# Residue replacements in a minibinder against a DUF4258 domain-containing protein

The target was a DUF4258 domain-containing protein from unclassified Candidatus Micrarchaeota.

Target sequence: MEYPFPKWLGKPVLFSRHASEEALNDNIPAAKILETLEEGVETKEKRRKGVLELVKGFKDEVLKVVVADRGDCWLVVTVIRFKR

Starting binder sequence: NEEEEEEEEENLKDFLLMYKNNIKLLRQIVVSILKKRGIKSEEKIERVFMKWKKEYTKIFRKVVAQEQ

Backbone model:
């Protein structure tokens, strides 16, 4: 397969309606969200079962991406932007 | 009955909107990945997108069906 379907931690990534609307309305590129998942630091402060939070710093902001394990996919529940 | 039909119409609208948004984001991902690999051909980008869209749609329908 020349260009394999992208997966994170063994499963594809989908977006909730809320997260997809925030990303599109706020012009947060999907590539930046995926970069946060792949390169970010997992937070441990509020660990919930089946939910991961990853945080990555960028030049002008910090992104936090919250994902839930849905069995066949990781569902992005929300994307939180902290401006610097 | 009318109440069930209205609920089904609203659920379908929510599914289609969520799906449409996810497909837009998927396209951004395809473009980003292929550009990083030096691929600028719109024909090739479209072919990859259409293949990914097929698989993505199967997964999306399965996940949404579980939310009943």
């Amino acid at each position: 397969m020349e260009y394999p379907f992208p997966k994170w931690l063994g499963k594809p990534v989908l977006f909730s309606r809320h997260a997809s609307e925030e990303a599109l309305n706020d012009n947060i590129p999907a590539a930046k969200i995926l970069e946060t998942l792949e390169e970010g630091v997992e937070t441990k402060e509020k660990r919930r079962k089946g939910v991961l939070e990853l945080v990555k710093g960028f030049k002008d902001e910090v992104l936090k991406v919250v994902v839930a394990d849905r069995g066949d996919c990781w569902l992005v529940v929300t994307v939180i932007r902290f401006k610097r | 009955n009318e109440e069930e039909e209205e609920e089904e119409e609203e659920n379908l609208k929510d599914f289609l909107l969520m799906y449409k948004n996810n497909i837009k984001l998927l396209r951004q991902i395809v473009v980003s990945i292929l550009k990083k690999r030096g691929i600028k051909s719109e024909e090739k980008i479209e072919r990859v997108f259409m293949k990914w869209k097929k698989e993505y749609t199967k997964i999306f329908r399965k996940v949404v069906a579980q939310e009943q």

All structures and changes in binding were predictions, not measurements.

(1) The first design introduced R37L and E67A into the starting binder, which served as the baseline. R37 had rested against target Y3, and E67 had formed a salt bridge with target R70. Predicted binding was essentially unchanged, and neither replacement was kept. L37 still met Y3, while A67 made no lasting contact, suggesting that the salt bridge was dispensable.

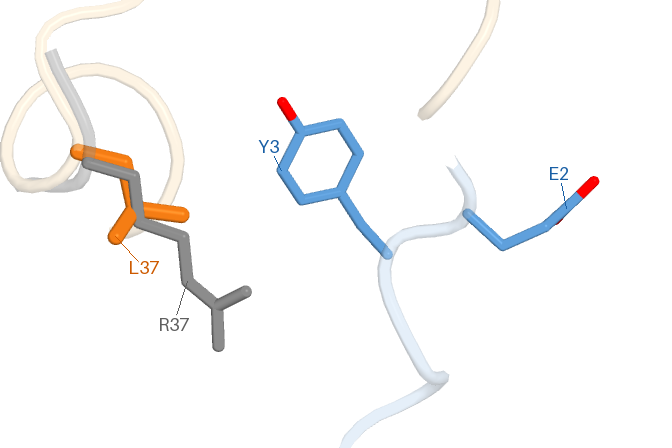
R37L near target E2 and Y3, with the old side chain in gray, the new one in orange and target residues in blue. Only one of the repeated predictions is pictured each time, with dashes for its possible hydrogen bonds; the description keeps to bonds found in a majority of the models.

(2) L26H and F60H replaced a helix 1 leucine that grazed target F5 and a helix 2 phenylalanine that lay against target L14. The design was inferior by the score and was dropped. H26 met target P6 and F15 and hydrogen-bonded to the V13 backbone, but H60 disengaged, and binder W52 lost its hydrogen bond to target Y3. Polar histidine may have suited these nonpolar surroundings poorly, though neither replacement was tested alone.

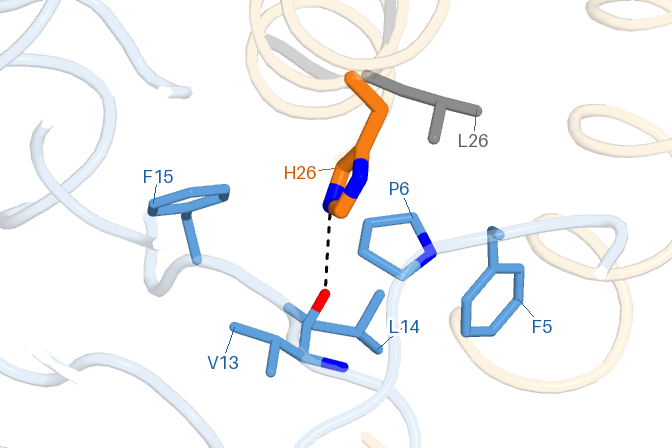
L26H with target F5, P6, V13, L14 and F15.

(3) K62I and E67S removed two charges from helix 2, which had formed salt bridges with target D72 and R70, respectively. The design scored about level with the baseline, which stayed in place. I62 still touched D72, whereas S67 had no regular partner. Neither ion pair appeared essential, perhaps because water competes well for such charges.

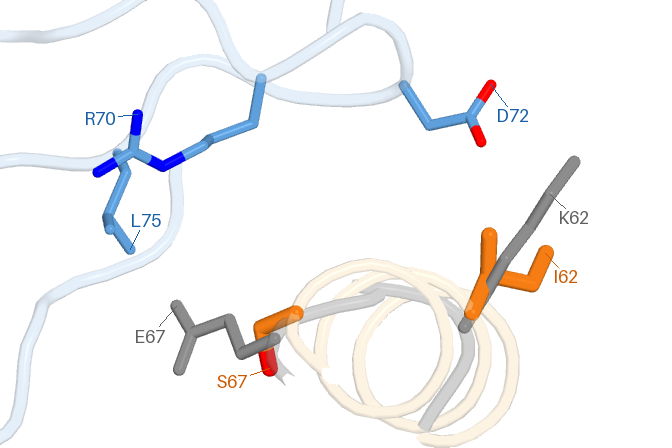
K62I and E67S with target R70, D72 and L75.

(4) D14S was combined with N22D. D14 had paired with target R17, while N22 had contacted target F15 and hydrogen-bonded to its backbone. The replacements were predicted to diminish binding greatly and were discarded. The binder could not be placed reliably, so its contacts offered no explanation. Aspartate lacks the hydrogen-bond donor of asparagine and serine cannot form a salt bridge; either loss could have mattered.

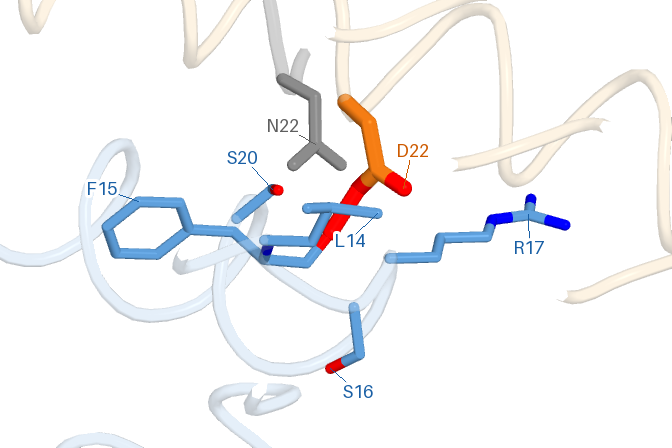
N22D beside target F15, S16, R17 and S20.

(5) I39V, in the binder's loop, and K44E, in helix 2, altered two residues that leaned on target Y3. The score showed no clear difference, and the baseline was retained. Both V39 and E44 only brushed Y3, which implied that close contact from these positions contributed little.

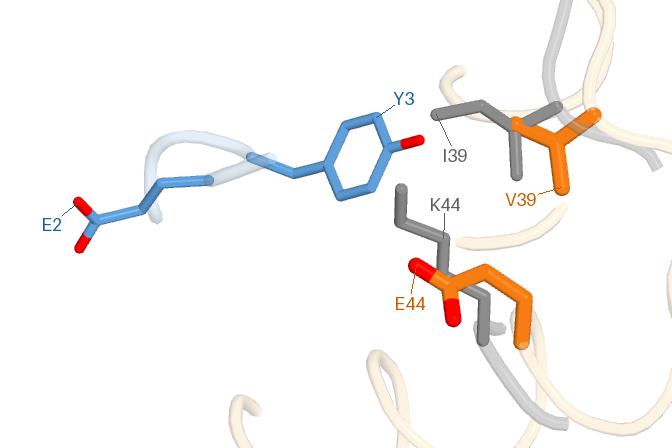
I39V and K44E near target E2 and Y3.

(6) N22V and K62H replaced the asparagine bonded to the target F15 backbone and the lysine paired with target D72. Far inferior by the score, this design was set aside. H62 hydrogen-bonded to D72, but V22 lay against target R17 instead of F15, and binder D14 and N21 lost their polar links to target R17 and S20. Since the valine side chain cannot hydrogen-bond, a loosened helix 1 was a plausible cause.

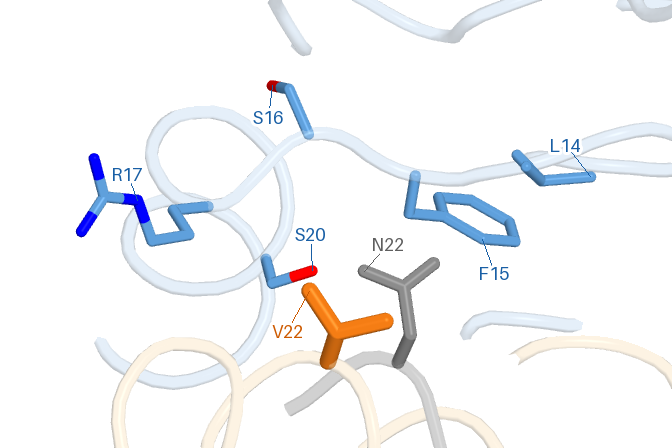
N22V beside target F15, S16, R17 and S20.

(7) L34F and K44R enlarged two binder side chains that contacted target Y3. Predicted binding held about steady, and the baseline stood. F34 maintained the contact, while R44 made only a glancing one. The aromatic ring apparently offered little beyond what leucine had supplied.

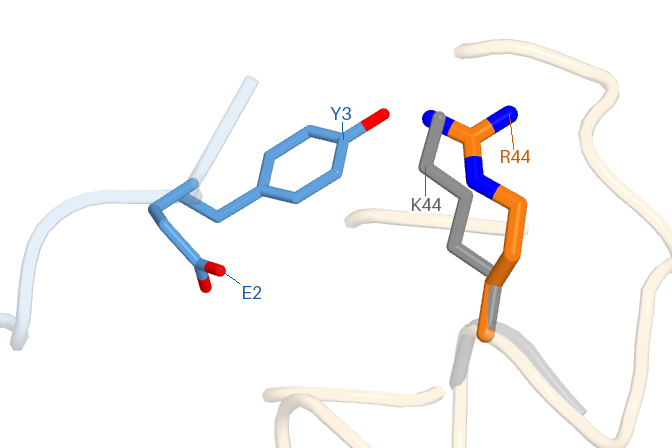
K44R near target E2 and Y3.

(8) L25R was made together with V63I. L25 had sat among target F15, S20, L24 and A30, and V63 against target L14 and C73. The pair was predicted to diminish binding sharply and was not kept. No dependable arrangement of the complex emerged. Placing a long, charged arginine in a largely nonpolar site seemed more likely to be harmful than the conservative V63I, although the two were not separated.

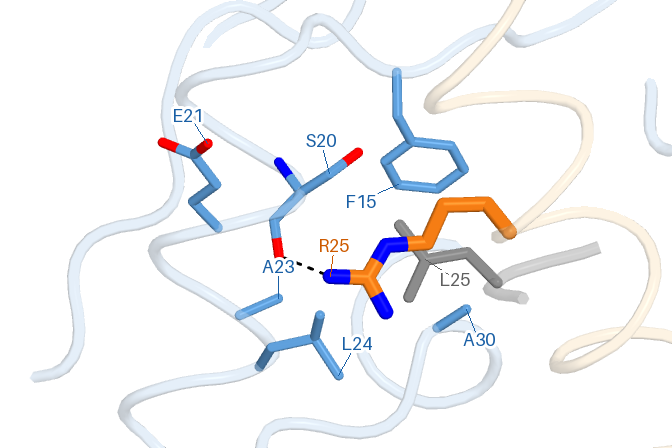
L25R among target F15, S20, A23, L24 and A30.

(9) N22E and I29Y changed the asparagine at the target F15 backbone and an isoleucine touching target A30 and L34. By the score the design was inferior, so the baseline remained. E22 hydrogen-bonded to the target R17 backbone instead, and Y29 additionally reached target P6 and A31. Binder D14 lost its salt bridge, however, and the new contacts may not have compensated for the disturbed polar network.

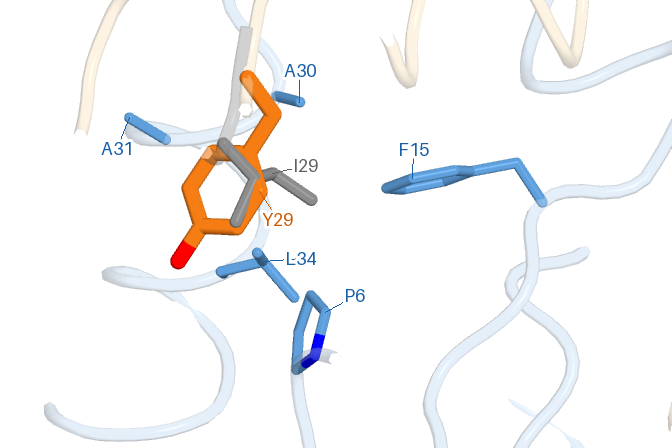
I29Y with target P6, F15, A30, A31 and L34.

(10) K24I and I29M replaced a lysine lying against target L24 and the isoleucine beside target A30 and L34. The result was comparable to the baseline by the score and was not adopted. I24 preserved the lysine's contact, suggesting that the charge was unnecessary. M29 only skimmed target V13, F15 and A30, while binder I33 gained contact with target P6.

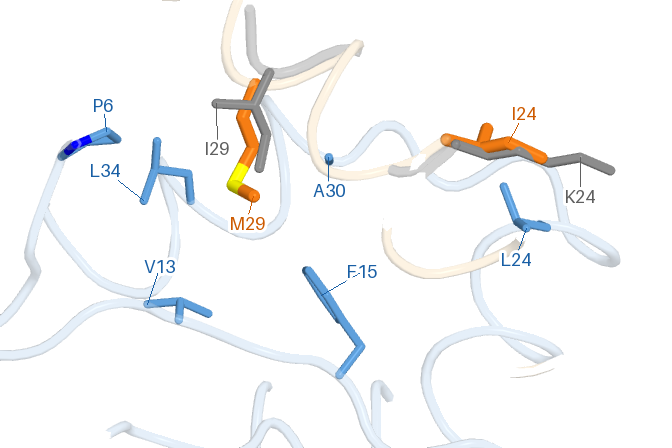
I29M and K24I with target V13, F15, L24, A30 and L34.

(11) K44E was paired with A65P. K44 had touched target Y3, and A65 had no persistent partner. Little changed in predicted binding, and neither replacement was carried forward. E44 again grazed Y3, and P65 stayed off the interface. Proline usually disrupts helices, but was probably tolerated so near the chain's end.

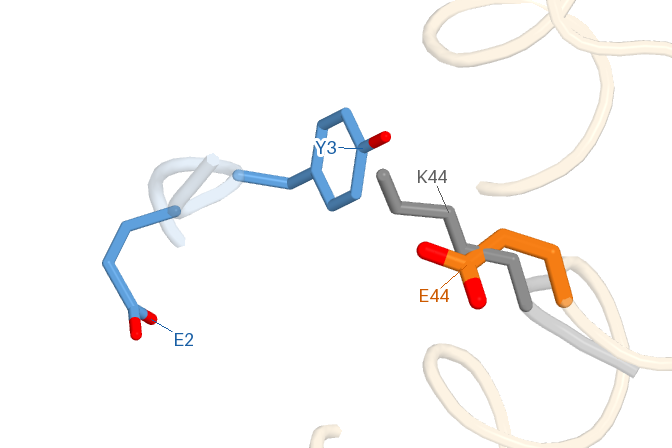
K44E near target E2 and Y3.

(12) L25Y and F60S replaced the leucine amid target F15, S20, L24 and A30 and the phenylalanine on target L14. The design proved markedly inferior by the score and was dropped. Its position on the target was too uncertain for contacts to be assigned. Tyrosine may have crowded the leucine's site, serine may have left L14 uncovered, or both.

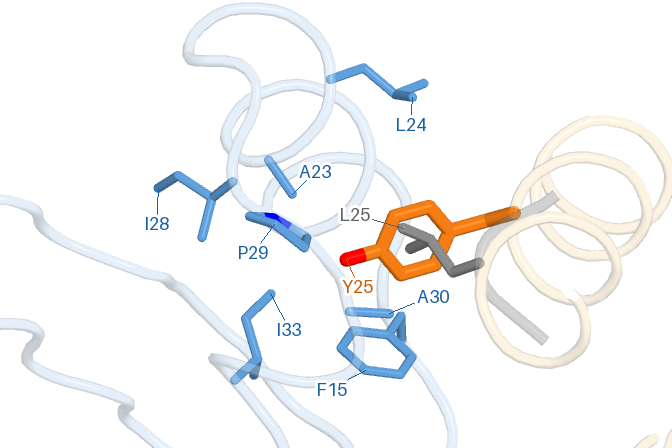
L25Y among target F15, A23, L24, I28, P29 and A30.

(13) L25W and I39W put tryptophan in place of that same leucine and of the loop isoleucine touching target Y3. They were predicted to diminish binding severely, and the baseline was kept. Again, no reliable binding mode was found. Excess bulk at binder position 25 was a reasonable explanation, although an effect on the loop could not be excluded.

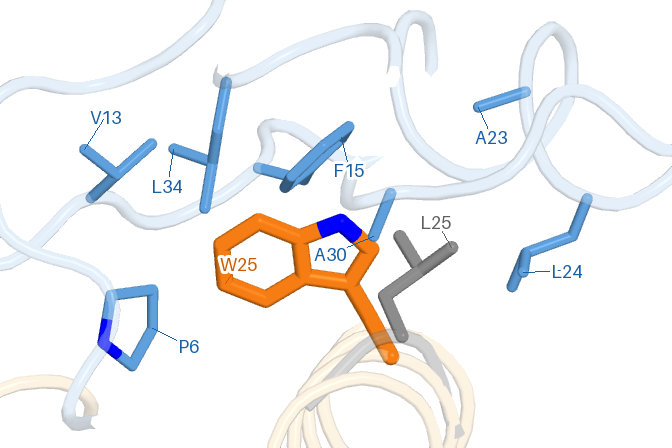
L25W among target F15, A23, L24, A30 and L34.

(14) L25N and L34K exchanged two binder leucines for polar residues, the first in the site around target F15 and the second on target Y3. This design was far inferior by the score and was discarded. N25 retained only target F15 and A30, K34 disengaged, and binder M18 and N21 lost interactions with target S16, R17 and S20. Reduced hydrophobic burial probably outweighed the gains elsewhere, which included binder L26 reaching target F5 and P6.

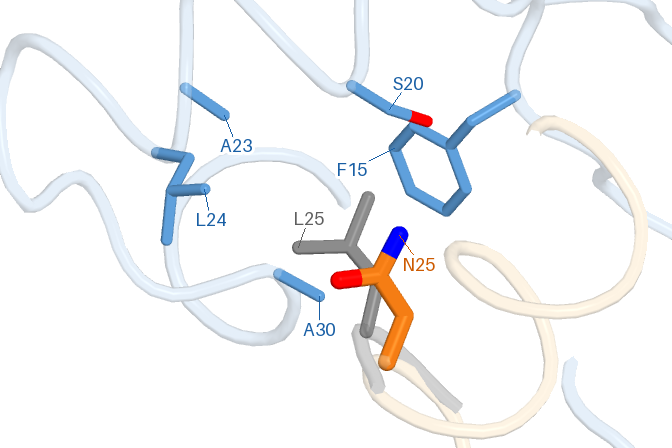
L25N among target F15, S20, A23, L24 and A30.

(15) E55Y and V64F placed aromatic rings at two helix 2 positions that had not consistently touched the target. The pair was predicted to boost binding, and the design became the baseline. Y55 lay against target F5 and P12, and F64 against target L14 and L75. Binder L26 and I33 also gained contact with target F5 and P6, respectively, although N21 parted from target S20. Covering more nonpolar surface probably explained the gain, but each ring's share was unknown.

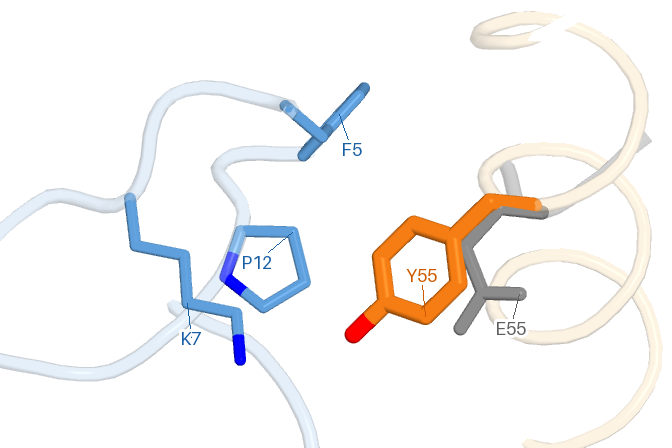
E55Y with target F5, K7 and P12.

(16) I59G and K62F were introduced into the new baseline, where I59 contacted target P12 and L14 and K62 paired with target D72. The design was much inferior by the score and was not retained. G59 scarcely reached L14, while F62 stayed against D72 without a salt bridge. Because design 3 had tolerated losing that bridge, the likelier cause was glycine, which removes nonpolar bulk and tends to destabilize helices.

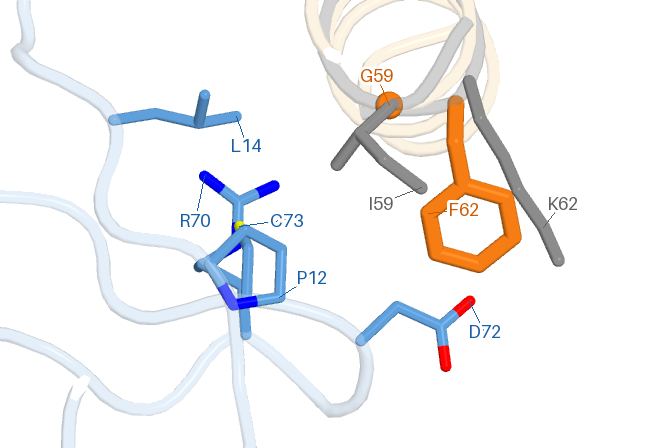
I59G and K62F with target P12, L14, R70, D72 and C73.

(17) R37S and F64T shortened the arginine on target Y3 and the recently added phenylalanine on target L14 and L75. These replacements were predicted to diminish binding, so design 15 remained the baseline. S37 only brushed Y3 and T64 fell out of contact, although binder N21 regained its hydrogen bond to target S20. With R37L tolerated earlier, the result was consistent with a useful role for F64, without isolating it.

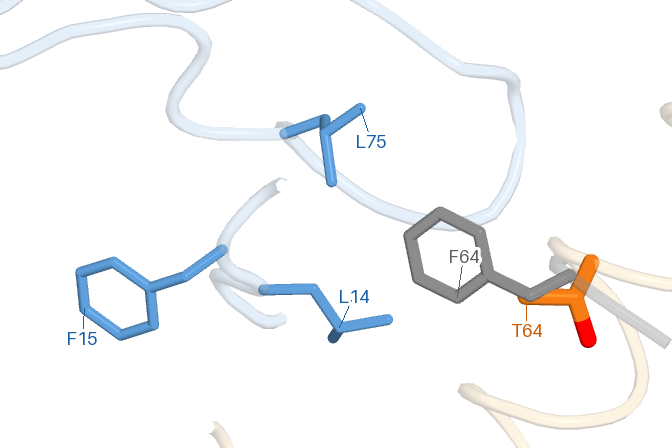
F64T with target L14, F15 and L75.

(18) K24L and Q28V replaced the lysine against target L24 and a glutamine that touched target A30 and hydrogen-bonded to its backbone. By the score the design was greatly inferior, and it was dropped. The new leucine kept the lysine's contact, but V28 hardly met A30, and binder L25 also lost touch with that residue. As design 10 had accommodated K24I, loss of the glutamine's hydrogen bond was the more probable cause.

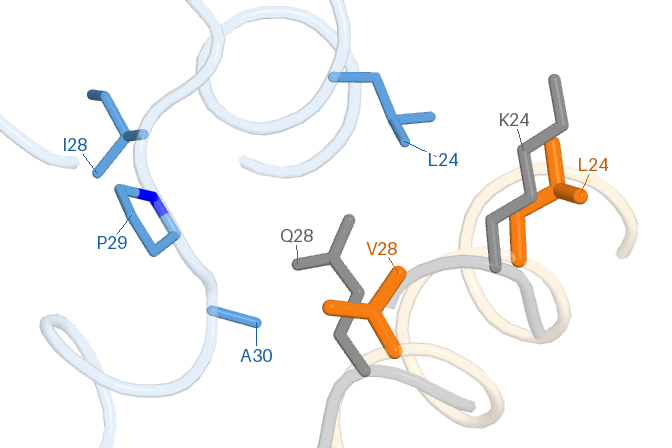
Q28V and K24L with target L24, I28, P29 and A30.

(19) M18T was combined with W52I. M18 had contacted target S16 and R17, while W52 had spanned target Y3 through P6 and hydrogen-bonded to the Y3 backbone. The design was superior by the score and became the baseline. T18 touched only R17, and I52 only P4 and F5. Binder L17 now reached target R17, and N21 recovered its hydrogen bond to target S20, while some other contacts were lost. The contacts did not clearly explain the gain; smaller side chains may have let the two surfaces settle together more favorably.

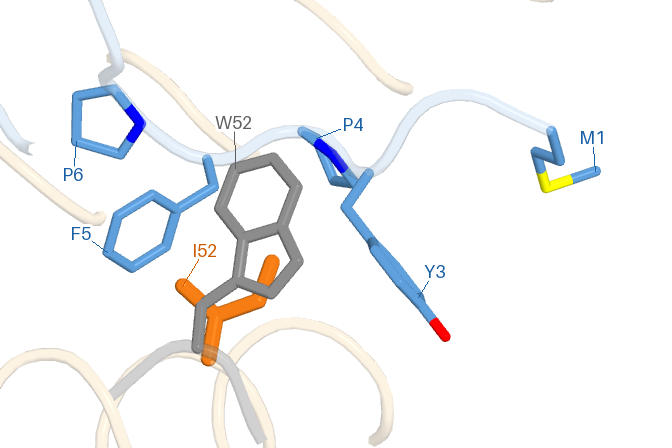
W52I with target M1, Y3, P4, F5 and P6.

Design 19 was the best overall. It carried M18T, W52I, E55Y and V64F, was far superior to the starting binder by the score, and had a confidently predicted interface.

Final binder sequence: NEEEEEEEEENLKDFLLTYKNNIKLLRQIVVSILKKRGIKSEEKIERVFMKIKKYYTKIFRKVFAQEQ

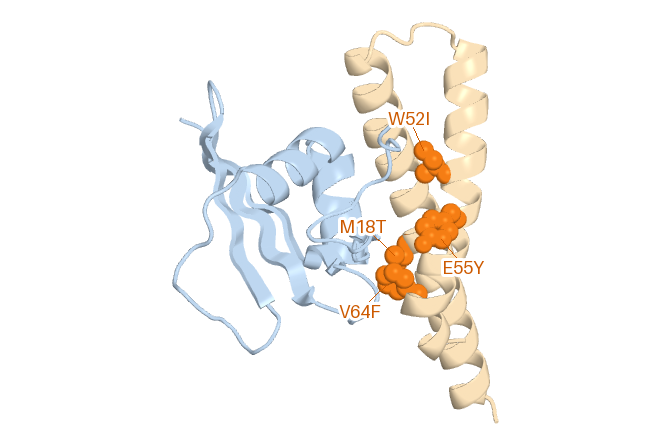
The final complex, with the target in pale blue, the binder in pale orange and side chains that differ from the start as orange spheres.

Overall, the predictions favored broad nonpolar coverage of the target, supported by hydrogen bonds to its backbone. On binder helix 1, they favored leucine at position 25, amid target F15, A23, L24 and A30, flanked by the amides N22 and Q28, which bonded to the F15 and A30 backbones. On helix 2, they favored aromatic or aliphatic side chains at Y55, I59, F60 and F64, covering target F5, P12, L14 and L75 alongside binder Y56, which was never varied. The smaller T18 and I52 were favored as a pair, in a model where binder V30, I33, L34, V48 and I52 gathered around target P4. The binder's charges at positions 24, 37, 44, 62 and 67 appeared to matter little.

The predictions argued against charged, polar or bulky aromatic residues at binder position 25, against replacing the amides at 22 and 28, and against glycine at 59 or polar residues at 60 and 64. Because replacements were always made in pairs, each of these single-position preferences remained an inference.